# Tuning an antibody Fv against a putative addiction module antidote protein

The starting design is an antibody Fv whose heavy chain (HC) and light chain (LC) sit against a largely helical surface of the target, a putative bacterial addiction module antidote protein. All structures and binding effects described here are computed, not measured.

Target: MPTISHDESMAQVFREDPAYALDLLNSILEDGEPAELLIALRQMTKAFGGVQAVAESSGLNATQLYRTLSADGNPALSTLTAILKTMGLRLAVTPVKAA

Starting design: VH: EVQLVESGGGLIQPGGSLRLSCAASGLKFKLDHMSWVRQAPGKGLEWVSVIFALDKTNYADSVKGRFTISRDNSKNTLYLQMNSLRAEDTAVYYCARLRVVRMSWGQGTLVTVSS VL: DIQMTQSPSSLSASVGDRVTITCQASQDISSYLNWYQQKPGKAPKLLIYDASNLATGVPSRFSGSGSGTDFTFTISSLQPEDIATYYCQQIYSLSYTFGQGTRLEIK

In silico complex, binder last:
């Protein structure tokens, strides 16, 4: 049995394969629920670092940042964009595909 | 929409082997944690095994050393190789997919281990 | 393995009743708990994920709460179609264990 939590296991995966993190994020954005996105962003923040920079740009400390990335959280847009920037990413909009 | 279809169940004698398959669609197969969950007749749900990112695996103690989970990402297919089968392995075996916190289920395939 | 203890094992209630099922984890699992409904001959259906989030298409009479080790699942007004067995499942560790189940019947 692994001795680590799901969150820690996923953080290790993101460090080993950053392209996996991008693919997972886009998969969630296509058809996921808010809780999935928030938990994935928390895992990615742990994996890629930049907690202090993200917290600072969002007006939060590290504890507040991780709390807002819980399933019940509601992060500000500035927090989302700051996290994406630590990954070298930005938000973009695309048309919704027909079913 | 995620669709999971199990196959390969049947009647087998104790000590025998059986390989289950689960064909997946509507998902990015290599991104997801894929699990087998079983349910003996009249009993509760029992997690069996998981394969997750980078093909890392974990097993319930009751099946370690006898069952092997694997997948073929080019075919979007999950497998469970079951060896040294016992009467207590009799169950409906479900394929399940976990992305972050949400789990999706197949309809199951019945494995009966009996003389 | 994280053990999940579910209470009660069976329950009988009338249409319109408030129904409460509890689940206790053997260690802190944060909010990593799902609730499922299973009808005879069918696969389990996800009702609530991550302790309190209602899955898409699930009626609002279903709810969940809790964190840490103690979790509660509630049906605010029982309907005839809610006859089923209900399971909790932890997804905190990579061993995804389930509670023993609660069989719900209508009086």
């Amino acid at each position: 049995m692994p001795t680590i939590s799901h969150d820690e296991s996923m953080a290790q995966v993101f460090r080993e394969d950053p392209a996996y993190a991008l693919d997972l994020l886009n998969s969630i954005l296509e058809d996921g629920e808010p809780a999935e996105l928030l938990i994935a962003l928390r895992q990615m923040t742990k994996a890629f670092g930049g907690v202090q920079a993200v917290a600072e740009s969002s007006g939060l400390n590290a504890t507040q940042l991780y709390r807002t990335l819980s399933a019940d959280g509601n992060p500000a847009l500035s927090t989302l964009t700051a996290i994406l920037k630590t990954m070298g990413l930005r938000l973009a909009v695309t048309p919704v595909k027909a079913a | 929409e995620v669709q999971l279809v199990e196959s390969g169940g049947g009647l087998i004698q104790p000590g025998g082997s059986l390989r289950l398959s689960c064909a997946a669609s509507g998902l990015k197969f290599k991104l997801d944690h894929m699990s087998w969950v079983r349910q003996a007749p009249g009993k509760g749900l029992e997690w069996v095994s998981v394969i997750f990112a980078l093909d890392k695996t974990n097993y319930a103690d009751s099946v370690k050393g006898r069952f092997t989970i694997s997948r073929d990402n080019s075919k979007n297919t999950l497998y469970l190789q079951m060896n040294s089968l016992r009467a207590e392995d009799t169950a409906v075996y479900y394929c399940a997919r976990l992305r972050v916190v949400r789990m999706s289920w197949g309809q199951g395939t019945l494995v009966t281990v009996s003389s | 393995d994280i053990q999940m203890t579910q209470s009660p094992s069976s329950l009988s209630a009338s249409v319109g009743d408030r129904v409460t099922i509890t689940c206790q984890a053997s260690q802190d699992i944060s909010s990593y708990l799902n609730w499922y409904q299973q009808k005879p001959g069918k696969a389990p259906k996800l009702l609530i994920y991550d302790a309190s989030n209602l899955a898409t298409g699930v009626p609002s009479r279903f709810s969940g709460s809790g964190s840490g080790t103690d979790f509660t699942f509630t049906i605010s007004s029982l309907q005839p179609e809610d006859i089923a067995t209900y399971y909790c499942q932890q997804i905190y560790s990579l061993s995804y264990t389930f509670g023993q189940g609660t069989r719900l019947e209508i009086k």

Numbering runs sequentially along each chain. Binder residues carry HC or LC, and unprefixed residues belong to the target.

CDR-H1 and CDR-H2 cover the target from M10 to D23. In CDR-H3, HC R99 and HC R102 form salt bridges to an acidic patch of D31, E33 and E36, while HC V100 and HC V101 rest against I39. LC Y49 and CDR-L2 meet the same region, and CDR-L3 lies along the N-terminal segment around H6. Each trial is compared with the parent sequence, the best design up to that point.

## Trial 1

Q: What happens with LC D50Y and LC T56Y, both in CDR-L2?

A: Predicted affinity is essentially unchanged, so the parent sequence stays. LC Y50 keeps the contact with I39 but gives up A71. LC Y56 retains only the backbone hydrogen bond to E33, and LC Y32 loses its bond to R42. The larger rings add no new partners.

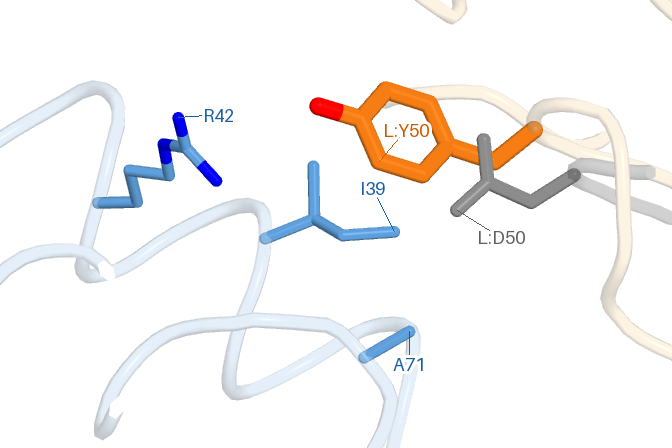
LC D50Y near target I39, R42 and A71, with the old side chain gray, the new one orange and target residues blue. Throughout, dashed lines are the polar contacts of just the one model drawn; the discussion ignores those that don't recur across predictions.

## Trial 2

Q: How does HC F52G in CDR-H2 fare with LC L54F in CDR-L2?

A: The variant ranks level with the parent sequence and is dropped. HC F52 only grazes S9, so glycine has little to lose, and LC 54 merely brushes E33 with either side chain. The salt bridge from HC K56 to E16 disappears without evident cost.

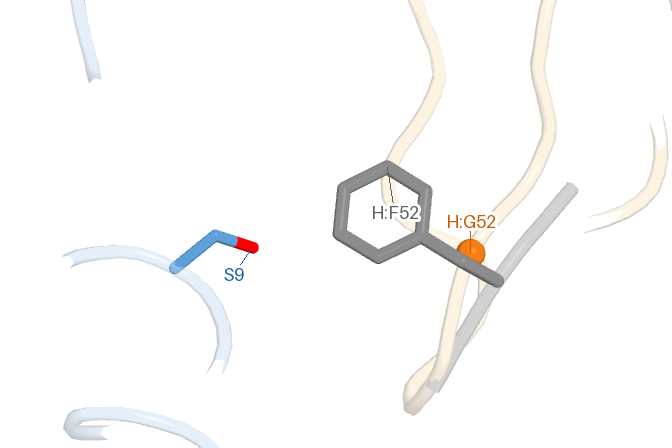
HC F52G with target S9.

## Trial 3

Q: What follows from HC R99Y in CDR-H3 and LC Y92Q in CDR-L3?

A: Predicted binding holds steady, and neither substitution is kept. HC Y99 forfeits the salt bridges to D31 and E36 but hydrogen-bonds to S27 and the I28 backbone. Those bonds, and a new bridge from HC K30 to D23, may compensate. LC Q92 loses S5 but preserves the backbone bond to H6, which needs no particular side chain.

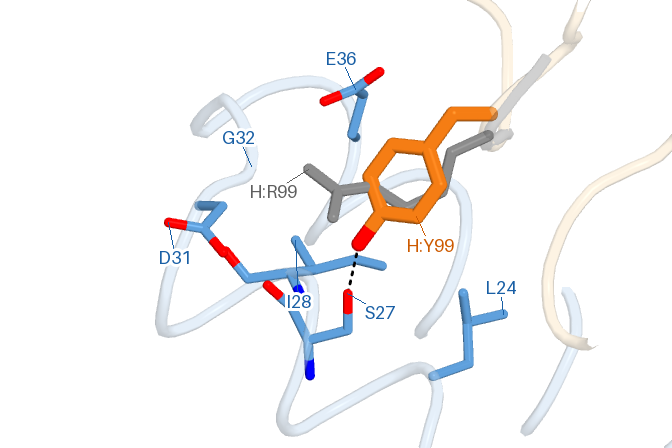
HC R99Y among target L24, S27, I28, D31, G32 and E36.

## Trial 4

Q: What do HC V100A in CDR-H3 and LC L94V in CDR-L3 do together?

A: They leave predicted affinity about where it is, and the parent sequence stands. HC A100 exchanges packing against E36 and I39 for a backbone hydrogen bond to H6. LC V94 shifts from H6 and S9 to I4, gaining both packing and a backbone bond there. Gains and losses plausibly cancel.

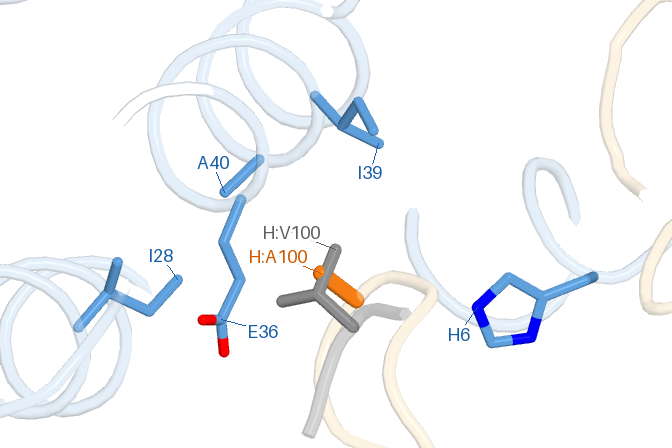
HC V100A with target H6, I28, E36, I39 and A40.

## Trial 5

Q: What is the effect of HC K56R in CDR-H2 with LC S95G in CDR-L3?

A: The design is predicted to bind about as well as before and is set aside. Arginine conserves the positive charge and the salt bridge to E16, adding a hydrogen bond to Q12, while HC L54 slips off E16. LC 95 has no lasting target contact in either form.

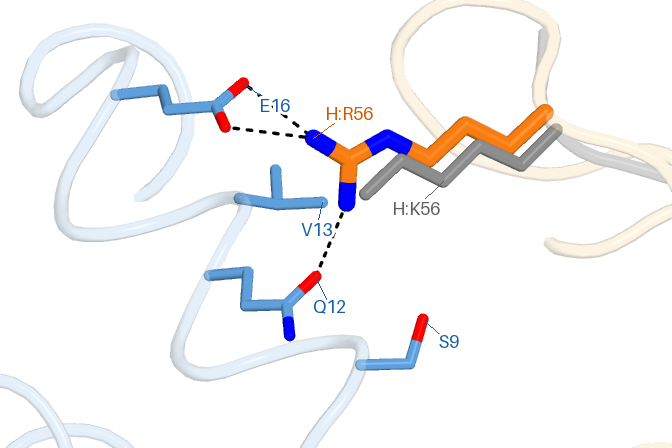
HC K56R beside target S9, Q12, V13 and E16.

## Trial 6

Q: How do HC L31I in CDR-H1, HC F52I and LC D50G compare with the parent sequence?

A: The ranking hardly moves, so none is carried forward. HC I31, similarly hydrophobic to leucine, keeps Y20 and D23 and also reaches L24. HC I52 only skims V13. LC G50, with no side chain, lets go of I39 and A71, perhaps offsetting the added packing.

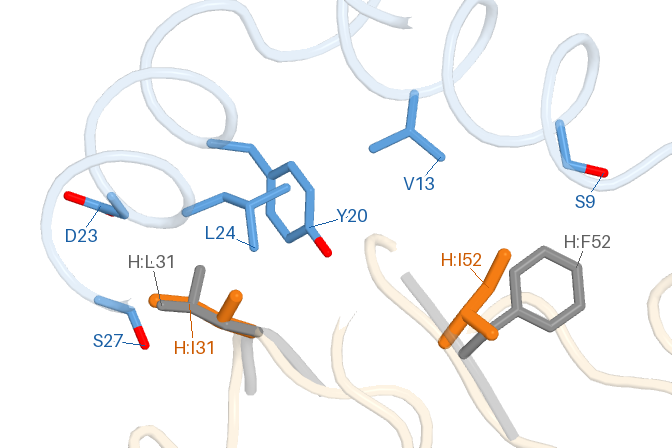
HC L31I and HC F52I with target S9, V13, Y20, D23, L24 and S27.

## Trial 7

Q: What comes of HC H33D in CDR-H1, HC F52W and LC N53S in CDR-L2?

A: Predicted affinity is similar, and the parent sequence remains. The large HC W52 ring lies against S9, M10 and V13, while HC D33 trades M10 packing for a hydrogen bond to H6. LC 53 stays peripheral. HC R102 loses its salt bridge to E36, which may counter the extra surface covered.

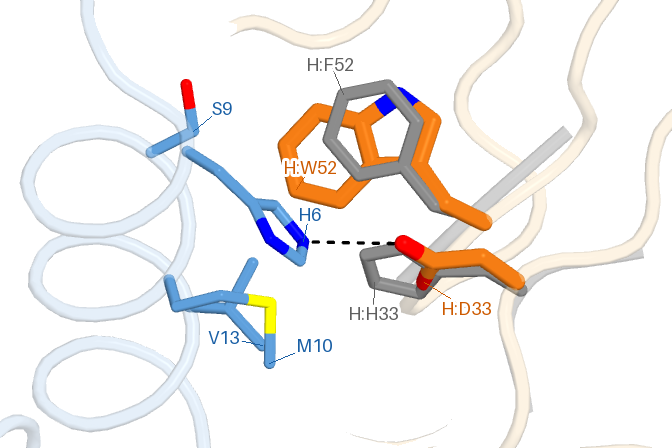
HC F52W and HC H33D with target H6, S9, M10 and V13.

## Trial 8

Q: What happens with HC D32L in CDR-H1 and LC Y96S in CDR-L3?

A: The variant ranks alongside the parent sequence and is not kept. HC 32 hardly reaches Y20 whether charged or hydrophobic, and LC S96 loses only a glancing contact with H6. Neither position appears to contribute much in this design.

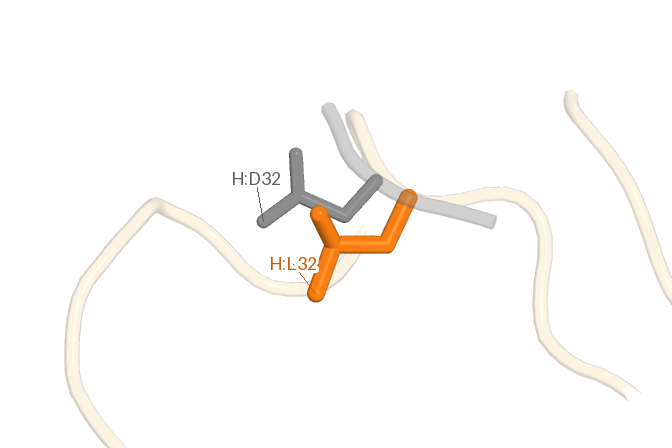
HC D32L, with no target residue close enough to draw.

## Trial 9

Q: How does HC V100A fare when paired with LC S52T in CDR-L2?

A: Predicted binding shows no real change, so both are dropped. Alanine gives up most of valine's packing against E36 and I39, and LC T52 loses a faint contact with D72. LC Y49 moves onto I39 and LC D50 forms a salt bridge to R42, possibly making up the difference.

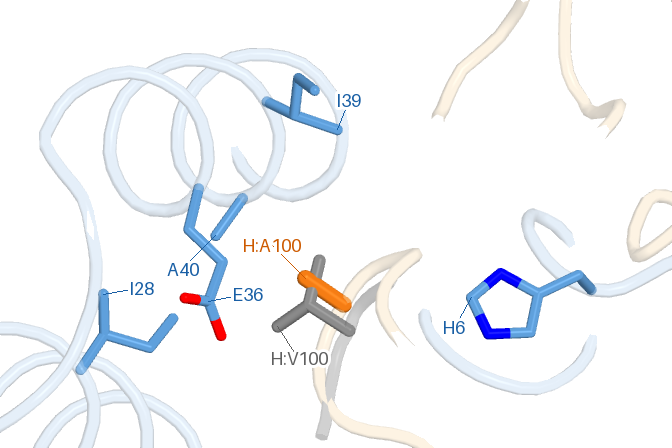
HC V100A with target H6, I28, E36, I39 and A40.

## Trial 10

Q: What follows from HC K30R in CDR-H1 and HC V101L in CDR-H3?

A: The design is predicted to bind more tightly and becomes the parent sequence. Where lysine only brushes Y20, HC R30 forms salt bridges with D17 and D23. Arginine's broad, charged tip is well suited to spanning neighboring carboxylates. HC L101 keeps the hydrophobic contact with I39. The new bridges are a plausible cause, though neither substitution is tested alone.

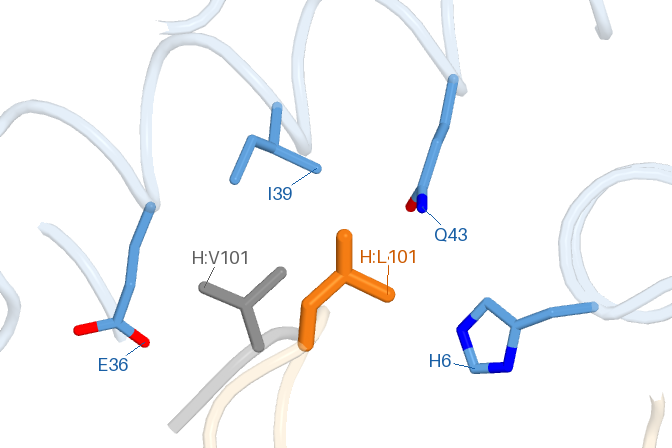
HC V101L with target H6, E36, I39 and Q43.

## Trial 11

Q: What do HC L54N in CDR-H2 and LC L94V do together?

A: Predicted affinity is higher, and both enter the parent sequence. HC N54 still touches V13 but now hydrogen-bonds to E16, a better chemical match than leucine against a carboxylate. LC V94 leaves S9 to pack against I4 and bond to its backbone. LC I91 and LC Y96 close in on H6, and HC H33 bonds to Y20. LC L94V brings no net gain in trial 4, so its partner or the context probably matters.

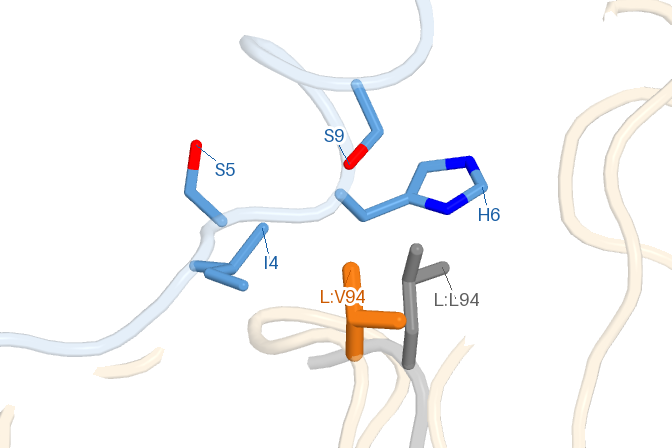
LC L94V beside target I4, S5, H6 and S9.

## Trial 12

Q: What is the effect of HC N58Y in CDR-H2 with LC S52I and LC Y92H?

A: This variant is predicted to bind much like the parent sequence, which stays. HC Y58 newly reaches I4, LC I52 settles against A71, and LC H92 maintains the backbone bond to H6. The contacts do not explain why the added packing brings no gain.

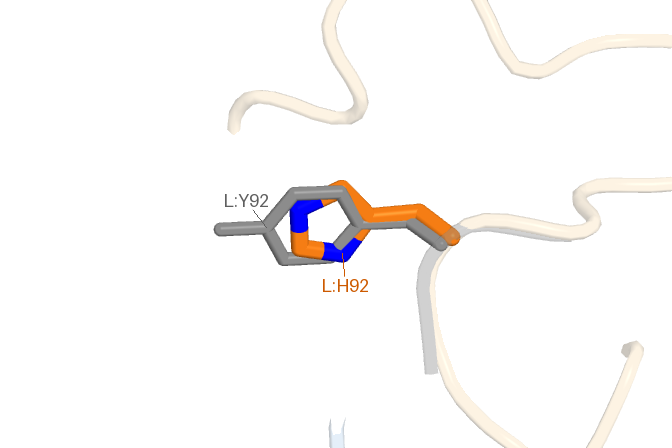
LC Y92H, with no target residue close enough to draw.

## Trial 13

Q: What comes of HC R30L and HC L31F with the framework substitution LC Y49N?

A: The design is predicted to bind more weakly and is discarded. Uncharged HC L30 cannot form the salt bridges to D17 and D23. Bulkier HC F31 loses D23 and the backbone bond to Y20, which it now only grazes. Short LC N49 abandons tyrosine's hydrogen bond to E33 and its packing across E33, A35, E36 and I39. Any of these losses could contribute.

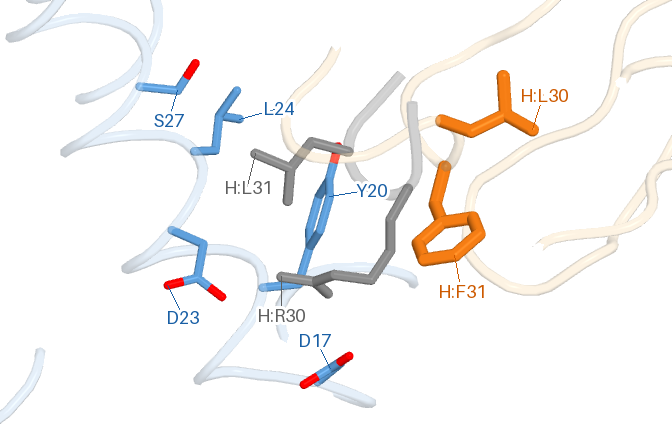
HC L31F and HC R30L with target D17, Y20, D23, L24 and S27.

## Trial 14

Q: How does the combination of HC V100A, LC N53A and LC Y92H fare?

A: It ranks higher and becomes the parent sequence. Valine at HC 100 here touches I28, I39 and A40, whereas alanine sits against E36 and I39. LC A53 loosens the contact with A35, and LC H92 keeps the backbone bond to H6. HC R102 regains packing against E33, and LC D50 against A71. Smaller side chains may let the loops settle, but HC V100A and LC Y92H both appear in earlier level variants, so no single substitution can be credited.

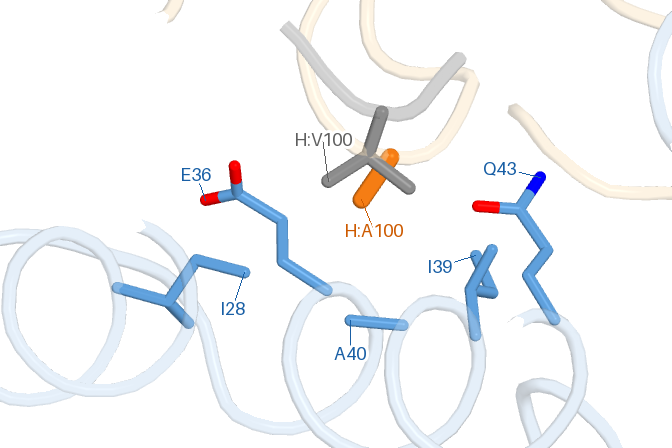
HC V100A with target I28, E36, I39, A40 and Q43.

## Trial 15

Q: What happens with HC N58Y and LC S93D in CDR-L3?

A: Predicted affinity stays about the same, and neither is adopted. HC Y58 again finds I4, while LC D93, like serine, only skims T3 through H6. HC F52 gains packing against H6, M10 and V13, but HC H33 loses V13, LC I91 loses H6 and HC K56 loses E16, suggesting an even trade.

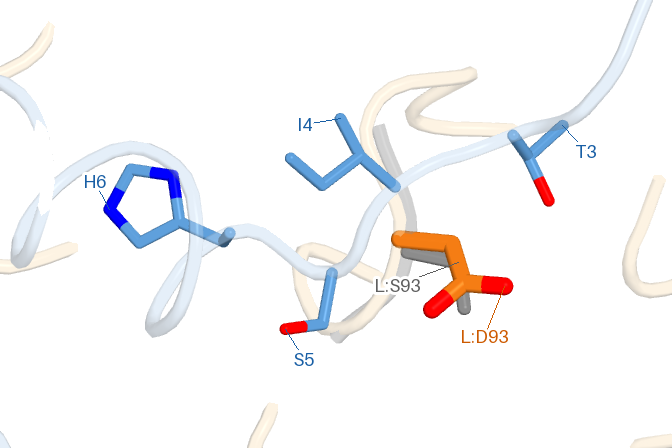
LC S93D beside target T3, I4, S5 and H6.

## What this target wants

The best design comes from trial 14. It carries HC K30R, L54N, V100A and V101L with LC N53A, Y92H and L94V, and is predicted to bind far better than the start, with a confidently modelled interface.

Final design: VH: EVQLVESGGGLIQPGGSLRLSCAASGLKFRLDHMSWVRQAPGKGLEWVSVIFANDKTNYADSVKGRFTISRDNSKNTLYLQMNSLRAEDTAVYYCARLRALRMSWGQGTLVTVSS VL: DIQMTQSPSSLSASVGDRVTITCQASQDISSYLNWYQQKPGKAPKLLIYDASALATGVPSRFSGSGSGTDFTFTISSLQPEDIATYYCQQIHSVSYTFGQGTRLEIK

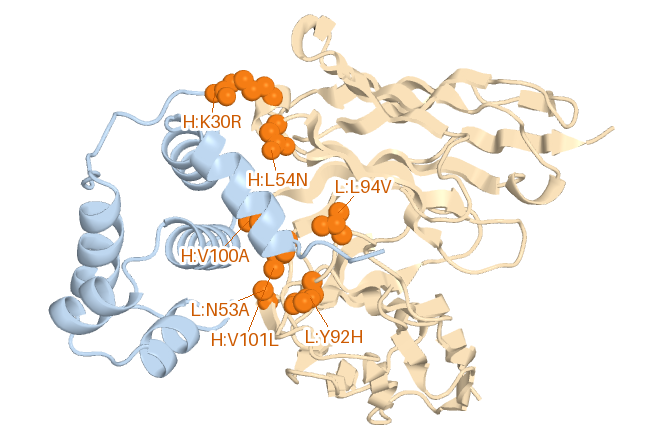
The final complex, with the target pale blue, the binder pale orange and side chains that differ from the start as orange spheres.

The predictions favor positive or polar side chains facing the target's acids: arginine at HC 30 for D17 and D23, asparagine at HC 54 and lysine or arginine at HC 56 for E16, and arginines at HC 99 and HC 102 for D31, E33 and E36. Tyrosine is also tolerated at HC 99.

They favor aliphatic residues at HC 31 against Y20, at HC 100 and HC 101 against I39, and at LC 94 against I4. Tyrosine at LC 49 supplies both a broad packing surface and a bond to E33. LC 92 holds H6 through its backbone and accepts several side chains.

Extra bulk at HC 52, HC 58, LC 50 or LC 52 brings no predicted gain in the combinations tried. The change to avoid is removing the HC 30 charge, enlarging HC 31 and shortening LC 49 together, which strips away contacts from both chains.